# Mutations in a minibinder against an archaeal HAD family phosphatase

The target is a HAD family phosphatase from Archaea.

Target sequence: MDAVCFDMDGVLVDSEDYWHPYEREQLLPLVGLEDLDLDEITGMNYREIYDYLDATYEIGTERAEFLGWYEETATSIYGEEVALLEGADELLAALRERGVTLALVSSSPHDWIDTVLDRFDLEFDAVVSADALEGPGKPESGVYEHAAERIGVDPADAVAVEDSVHGIESASRAGMHVVGFRHGAADETDRSRADYVADAPTDLREHLLARADGE

Starting binder sequence: MYANVYVFYSEKEKEYQIPIFIYDGDEVKVYRLPLEEFLKDDKELVEEIIEMKKKGKDLSPGQIGYKGNRNDLEENKEFIKEAFRKQLEKLK

All structures and binding effects described here are computed predictions, not measurements.

## Glutamine 63 to tyrosine

What consequence does mutating the binder's glutamine 63 to tyrosine have for binding?

Predicted binding becomes far weaker, so the starting design remains the incumbent, the best so far. Gln63 rests on target Pro136 and hydrogen-bonds to the Gly137 backbone. The variant has no reliable pose; a bulky ring probably cannot replace that amide.

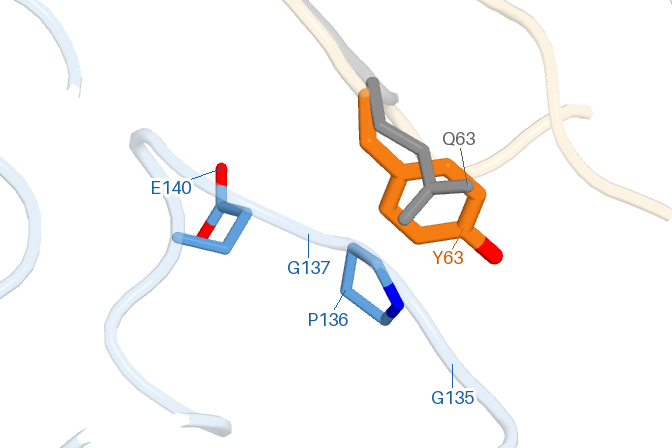
Glutamine 63 (gray) to tyrosine (orange), with target Gly135, Pro136, Gly137 and Glu140 in blue. Dashes in these pictures mark polar contacts in a single prediction; the text counts only contacts that most of the models share.

## Glutamine 63 to isoleucine

What does glutamine 63 to isoleucine do to affinity?

It sharply lowers predicted affinity, leaving the binder's placement uncertain. Isoleucine's side chain cannot hydrogen-bond, which again suggests that the link to target Gly137 matters.

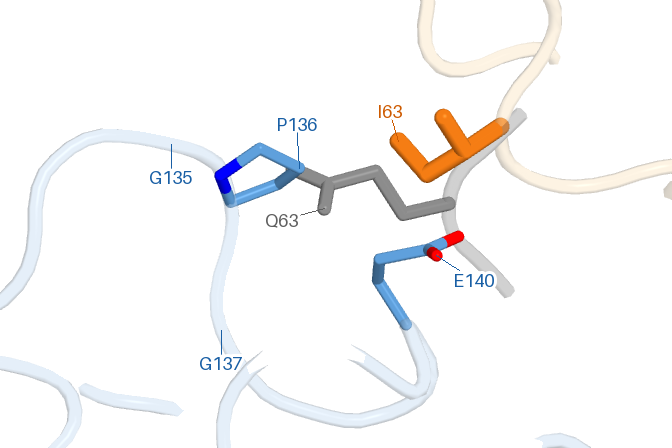
Glutamine 63 to isoleucine, near target Pro136 and Gly137.

## Tyrosine 23 to glutamine, proline 61 to glycine

Suppose tyrosine 23 became glutamine and proline 61 became glycine. Would this be a poorer binder?

Yes, a far poorer one is predicted, with no dependable pose. Tyr23 only grazes target Glu48 and Asp51, as Pro61 does target Pro139, so contacts do not explain the loss.

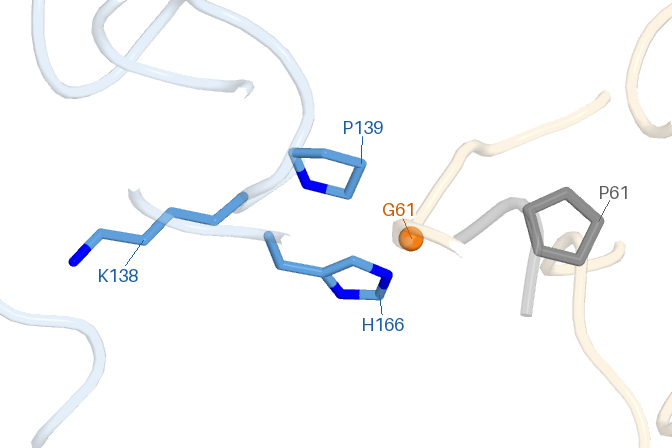
Proline 61 to glycine, near target Lys138, Pro139 and His166.

## Phenylalanine 21 to leucine

In what direction, if any, would phenylalanine 21 to leucine move binding?

Steeply upward in the prediction, making this variant the incumbent. Phe21 lies against target Met44, Glu48 and Tyr52; Leu21 keeps the latter two. Binder Tyr23 gains a hydrogen bond to target Asp51, though binder Tyr6 and Val30 lose some packing. The smaller side chain may let the strands settle better against the target helix.

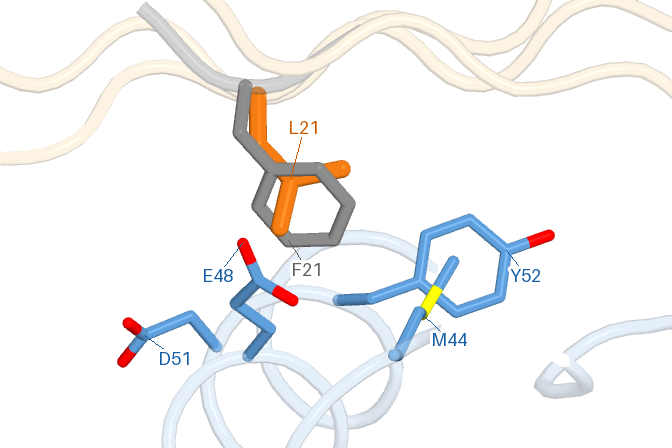
Phenylalanine 21 to leucine, near target Met44, Glu48 and Tyr52.

## Proline 19 and arginine 32 to aspartate

What follows for binding from mutating both proline 19 and arginine 32 to aspartate?

Modelled binding becomes far weaker, and no convincing complex emerges. Pro19 touches target Met44 and Tyr52, while Arg32 forms a salt bridge with target Glu40. Burying a charge or repelling Glu40 could each be responsible.

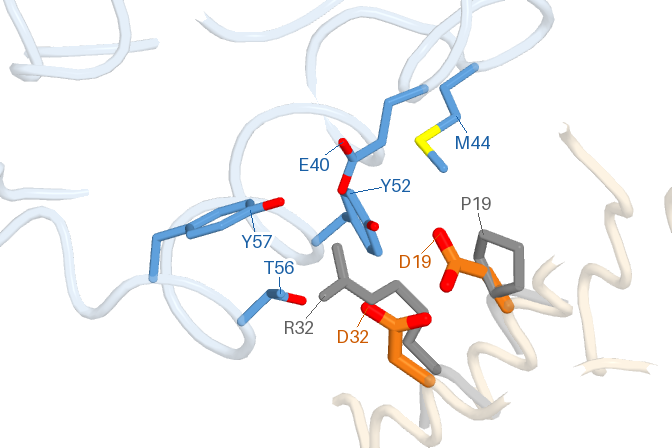
Proline 19 and arginine 32 to aspartate, near target Glu40, Met44 and Tyr52.

## Leucine 21 to alanine

What does leucine 21 to alanine do to affinity?

It greatly lowers computed affinity, and the pose becomes uncertain. Alanine is probably too short to reach target Glu48 and Tyr52. With phenylalanine also inferior, this position appears to prefer an intermediate size.

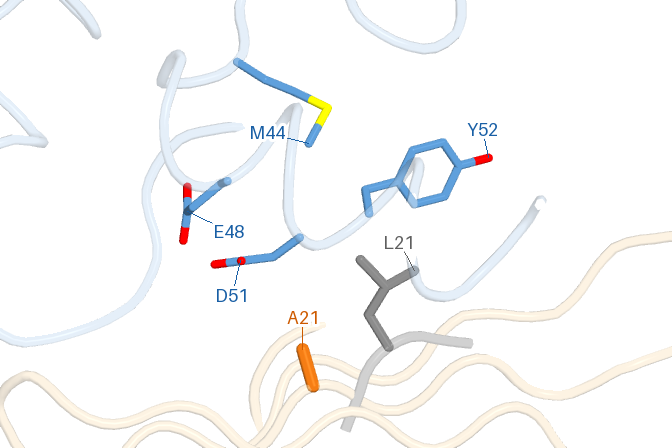
Leucine 21 to alanine, near target Glu48 and Tyr52.

## Arginine 32 to lysine, lysine 90 to phenylalanine

Suppose arginine 32 became lysine and lysine 90 became phenylalanine. Would the binder be poorer?

No, it is predicted to be better, and both mutations join the incumbent. Lys32 keeps the salt bridge to target Glu40. Lys90 sits near the like-charged target Arg173; Phe90 removes that repulsion and lies against target Ile168, Glu169, Ser172 and Arg193. This variant alone cannot apportion the credit.

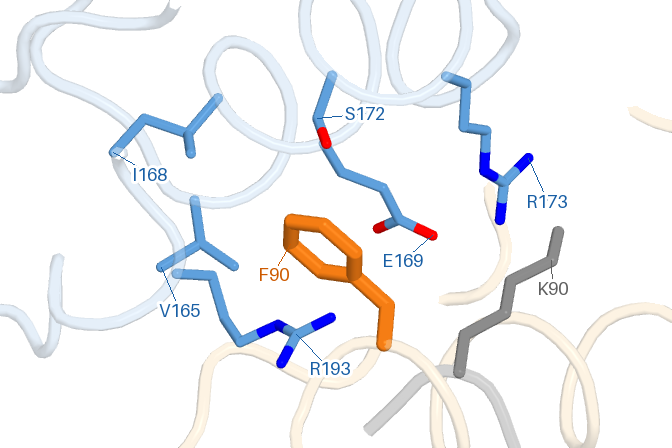
Lysine 90 to phenylalanine, near target Ile168, Glu169, Arg173 and Arg193.

## Lysine 32 to arginine

Which way, if any, would returning lysine 32 to arginine move binding?

Predicted binding stays about level, and Lys32 remains. Both residues pair with target Glu40, with arginine hydrogen-bonding to target Tyr52 instead of Tyr57. The preceding gain therefore probably comes from binder Phe90.

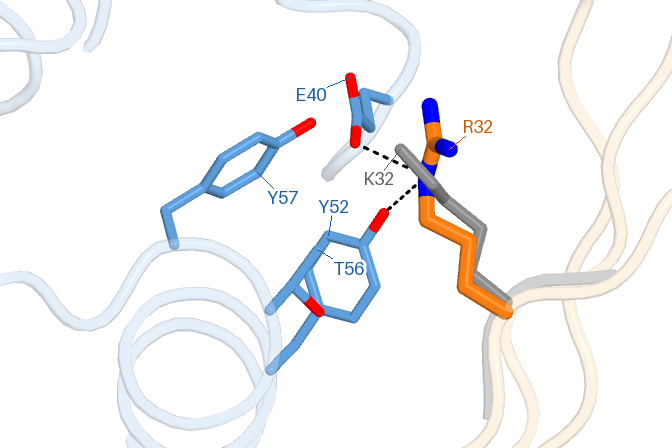
Lysine 32 to arginine, near target Glu40, Tyr52 and Tyr57.

## Phenylalanine 8 to glutamate, glutamine 87 to tyrosine

What consequence do phenylalanine 8 to glutamate and glutamine 87 to tyrosine have together?

Predicted binding becomes much weaker. Phe8 covers target Asp39 and Glu40, whereas Glu8 brings a negative charge beside Glu40. Tyr87 gains contacts with target Glu169 and Arg173, but the pose shifts and binder Tyr6 leaves target Gly43 and Met44. Repulsion is a plausible cause, though neither mutation is isolated.

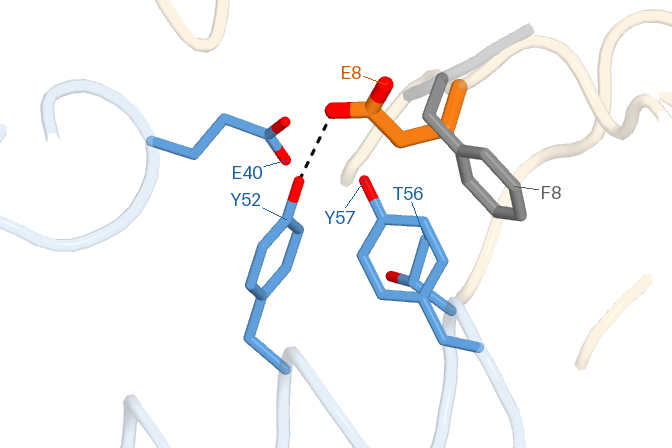
Phenylalanine 8 to glutamate, near target Glu40, Tyr52 and Thr56.

## Valine 30 to tyrosine, aspartate 58 to methionine

What do valine 30 to tyrosine and aspartate 58 to methionine do to affinity?

They lower expected affinity severely, leaving no trustworthy pose. Val30 nestles against target Tyr52 and Ala55, where a ring may not fit. Replacing Asp58, which touches target Val165, could also contribute.

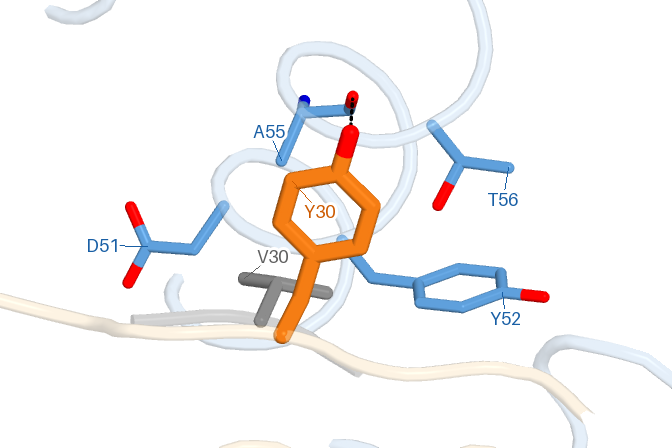
Valine 30 to tyrosine, near target Tyr52 and Ala55.

## Aspartate 58 to glutamate

Suppose aspartate 58 became glutamate. Would the binder be poorer?

No, it is predicted to be about as good, and the incumbent stands. Either acid touches target Val165, so the extra length seems immaterial.

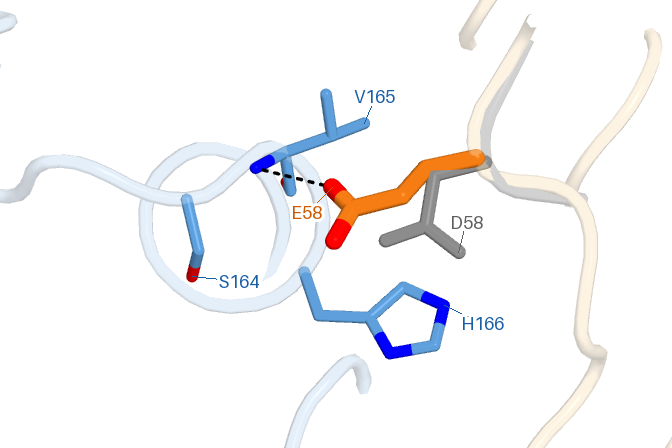
Aspartate 58 to glutamate, near target Val165 and His166.

## Lysine 57 to glutamate

In what direction, if any, would lysine 57 to glutamate move binding?

Computed binding hardly moves, and Lys57 stays. Its salt bridge with target Asp190 gives way to neighboring like charges, while binder Lys86 and Leu91 gain contacts with target Arg173 and Arg193, respectively. These may compensate, or the bridge may contribute little.

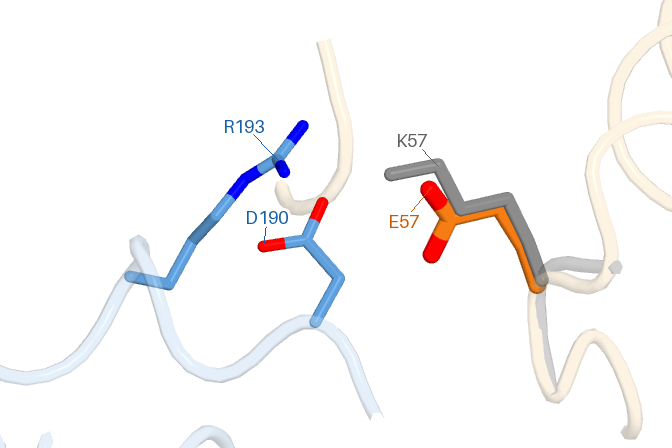
Lysine 57 to glutamate, near target Asp190 and Arg193.

## Valine 30 to glutamate

What consequence does valine 30 to glutamate have for binding?

Predicted binding becomes far weaker, and the binder cannot be placed reliably. A carboxylate probably suits the nonpolar contact with target Tyr52 and Ala55 poorly, especially with target Asp51 nearby.

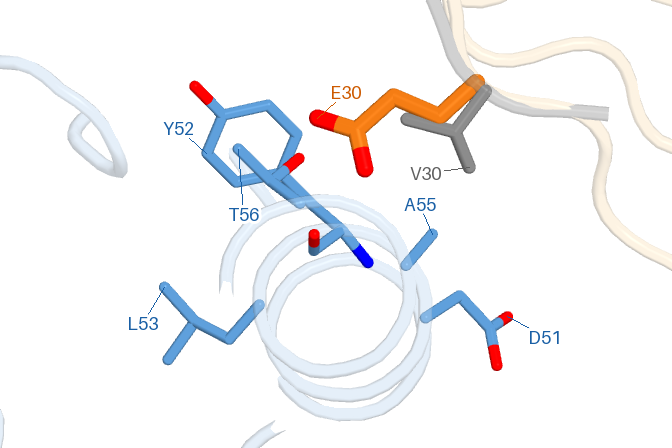
Valine 30 to glutamate, near target Asp51, Tyr52 and Ala55.

## Asparagine 4 to glycine

What does asparagine 4 to glycine do to affinity?

It raises predicted affinity, and this variant becomes the incumbent. Asn4 hydrogen-bonds to target Glu48, which Gly4 scarcely reaches. However, binder Tyr6 now packs against Glu48 and binder Gln63 hydrogen-bonds to it. Removing a side chain may free Glu48 for better partners.

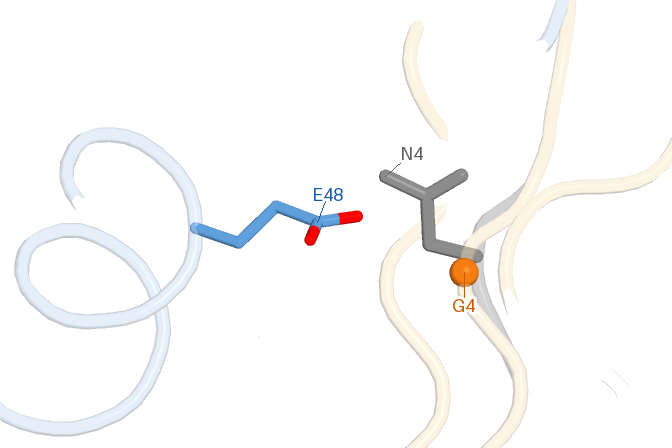
Asparagine 4 to glycine, near target Glu48.

## Glycine 4 to arginine, valine 30 to isoleucine

Suppose glycine 4 became arginine and valine 30 became isoleucine. Would the binder be poorer?

Yes, far poorer in the prediction. Arg4 forms a salt bridge with target Glu48, and Ile30 adds contact with target Asp51, while binder Tyr6 loses its packing against Glu48. Crowding at either position is possible, but the contacts do not readily explain so large a loss.

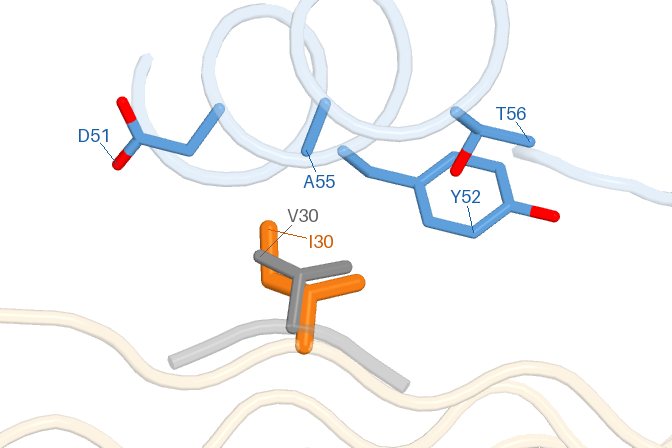
Valine 30 to isoleucine, near target Asp51, Tyr52 and Ala55.

## Glutamine 63 to phenylalanine, isoleucine 64 to tyrosine

Which way, if any, would glutamine 63 to phenylalanine with isoleucine 64 to tyrosine move binding?

Downward, as modelled. Phe63 forfeits the hydrogen bonds to target Glu48 and Gly137, and the new packing of Tyr64 against target Gly135 and Pro136 apparently cannot compensate. This fits the earlier losses at position 63, although the mutations are not separated.

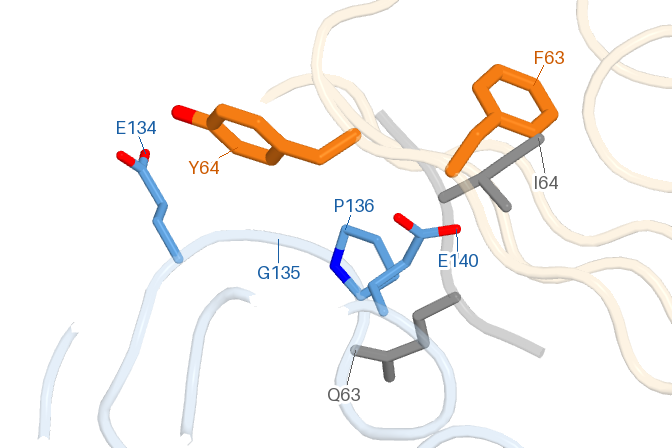
Glutamine 63 to phenylalanine and isoleucine 64 to tyrosine, near target Gly135, Pro136 and Glu140.

## Lysine 32 to arginine, with Gly4 present

What consequence does lysine 32 to arginine have now that the binder carries Gly4?

Essentially none for predicted binding, so the incumbent stands. Arginine gives up contacts with target Thr56 and Tyr57 and adds a hydrogen bond to Tyr52. The preserved salt bridge to target Glu40 probably matters more.

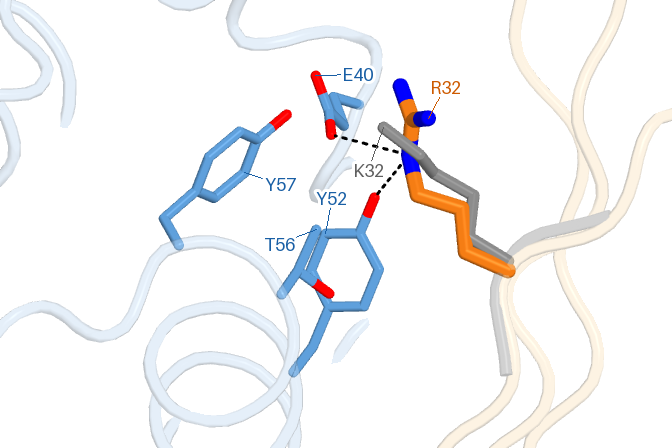
Lysine 32 to arginine, near target Glu40, Tyr52, Thr56 and Tyr57.

## What this target wants from a binder

The best design carries asparagine 4 to glycine, phenylalanine 21 to leucine, arginine 32 to lysine and lysine 90 to phenylalanine. It is predicted to bind far better than the start.

Its sequence: MYAGVYVFYSEKEKEYQIPILIYDGDEVKVYKLPLEEFLKDDKELVEEIIEMKKKGKDLSPGQIGYKGNRNDLEENKEFIKEAFRKQLEFLK

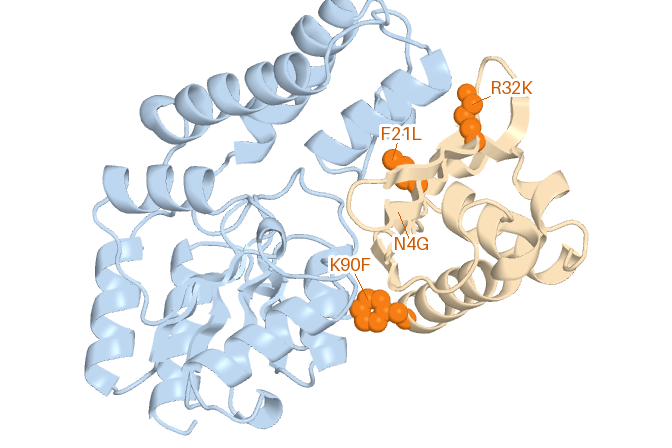
The final complex, with the target pale blue, the binder pale orange and the mutated side chains as orange spheres.

Against the target helix bearing Glu48, Asp51 and Tyr52, the predictions favor modest nonpolar binder residues, Leu21 and Val30, with Gly4 apparently leaving room for Tyr6 and Gln63. They favor either lysine or arginine at binder position 32, facing target Glu40, and glutamine at 63 to hydrogen-bond to target Gly137. Phenylalanine at 90 appears to suit the patch around target Ile168 and Glu169. Binder loop positions 57 and 58 each tolerate glutamate.

The predictions disfavor phenylalanine or alanine at 21, tyrosine or isoleucine at 63, and glutamate at 30. Less certainly, because the evidence comes from paired mutations, they also disfavor acids near target Glu40 and added bulk at binder positions 4 and 30.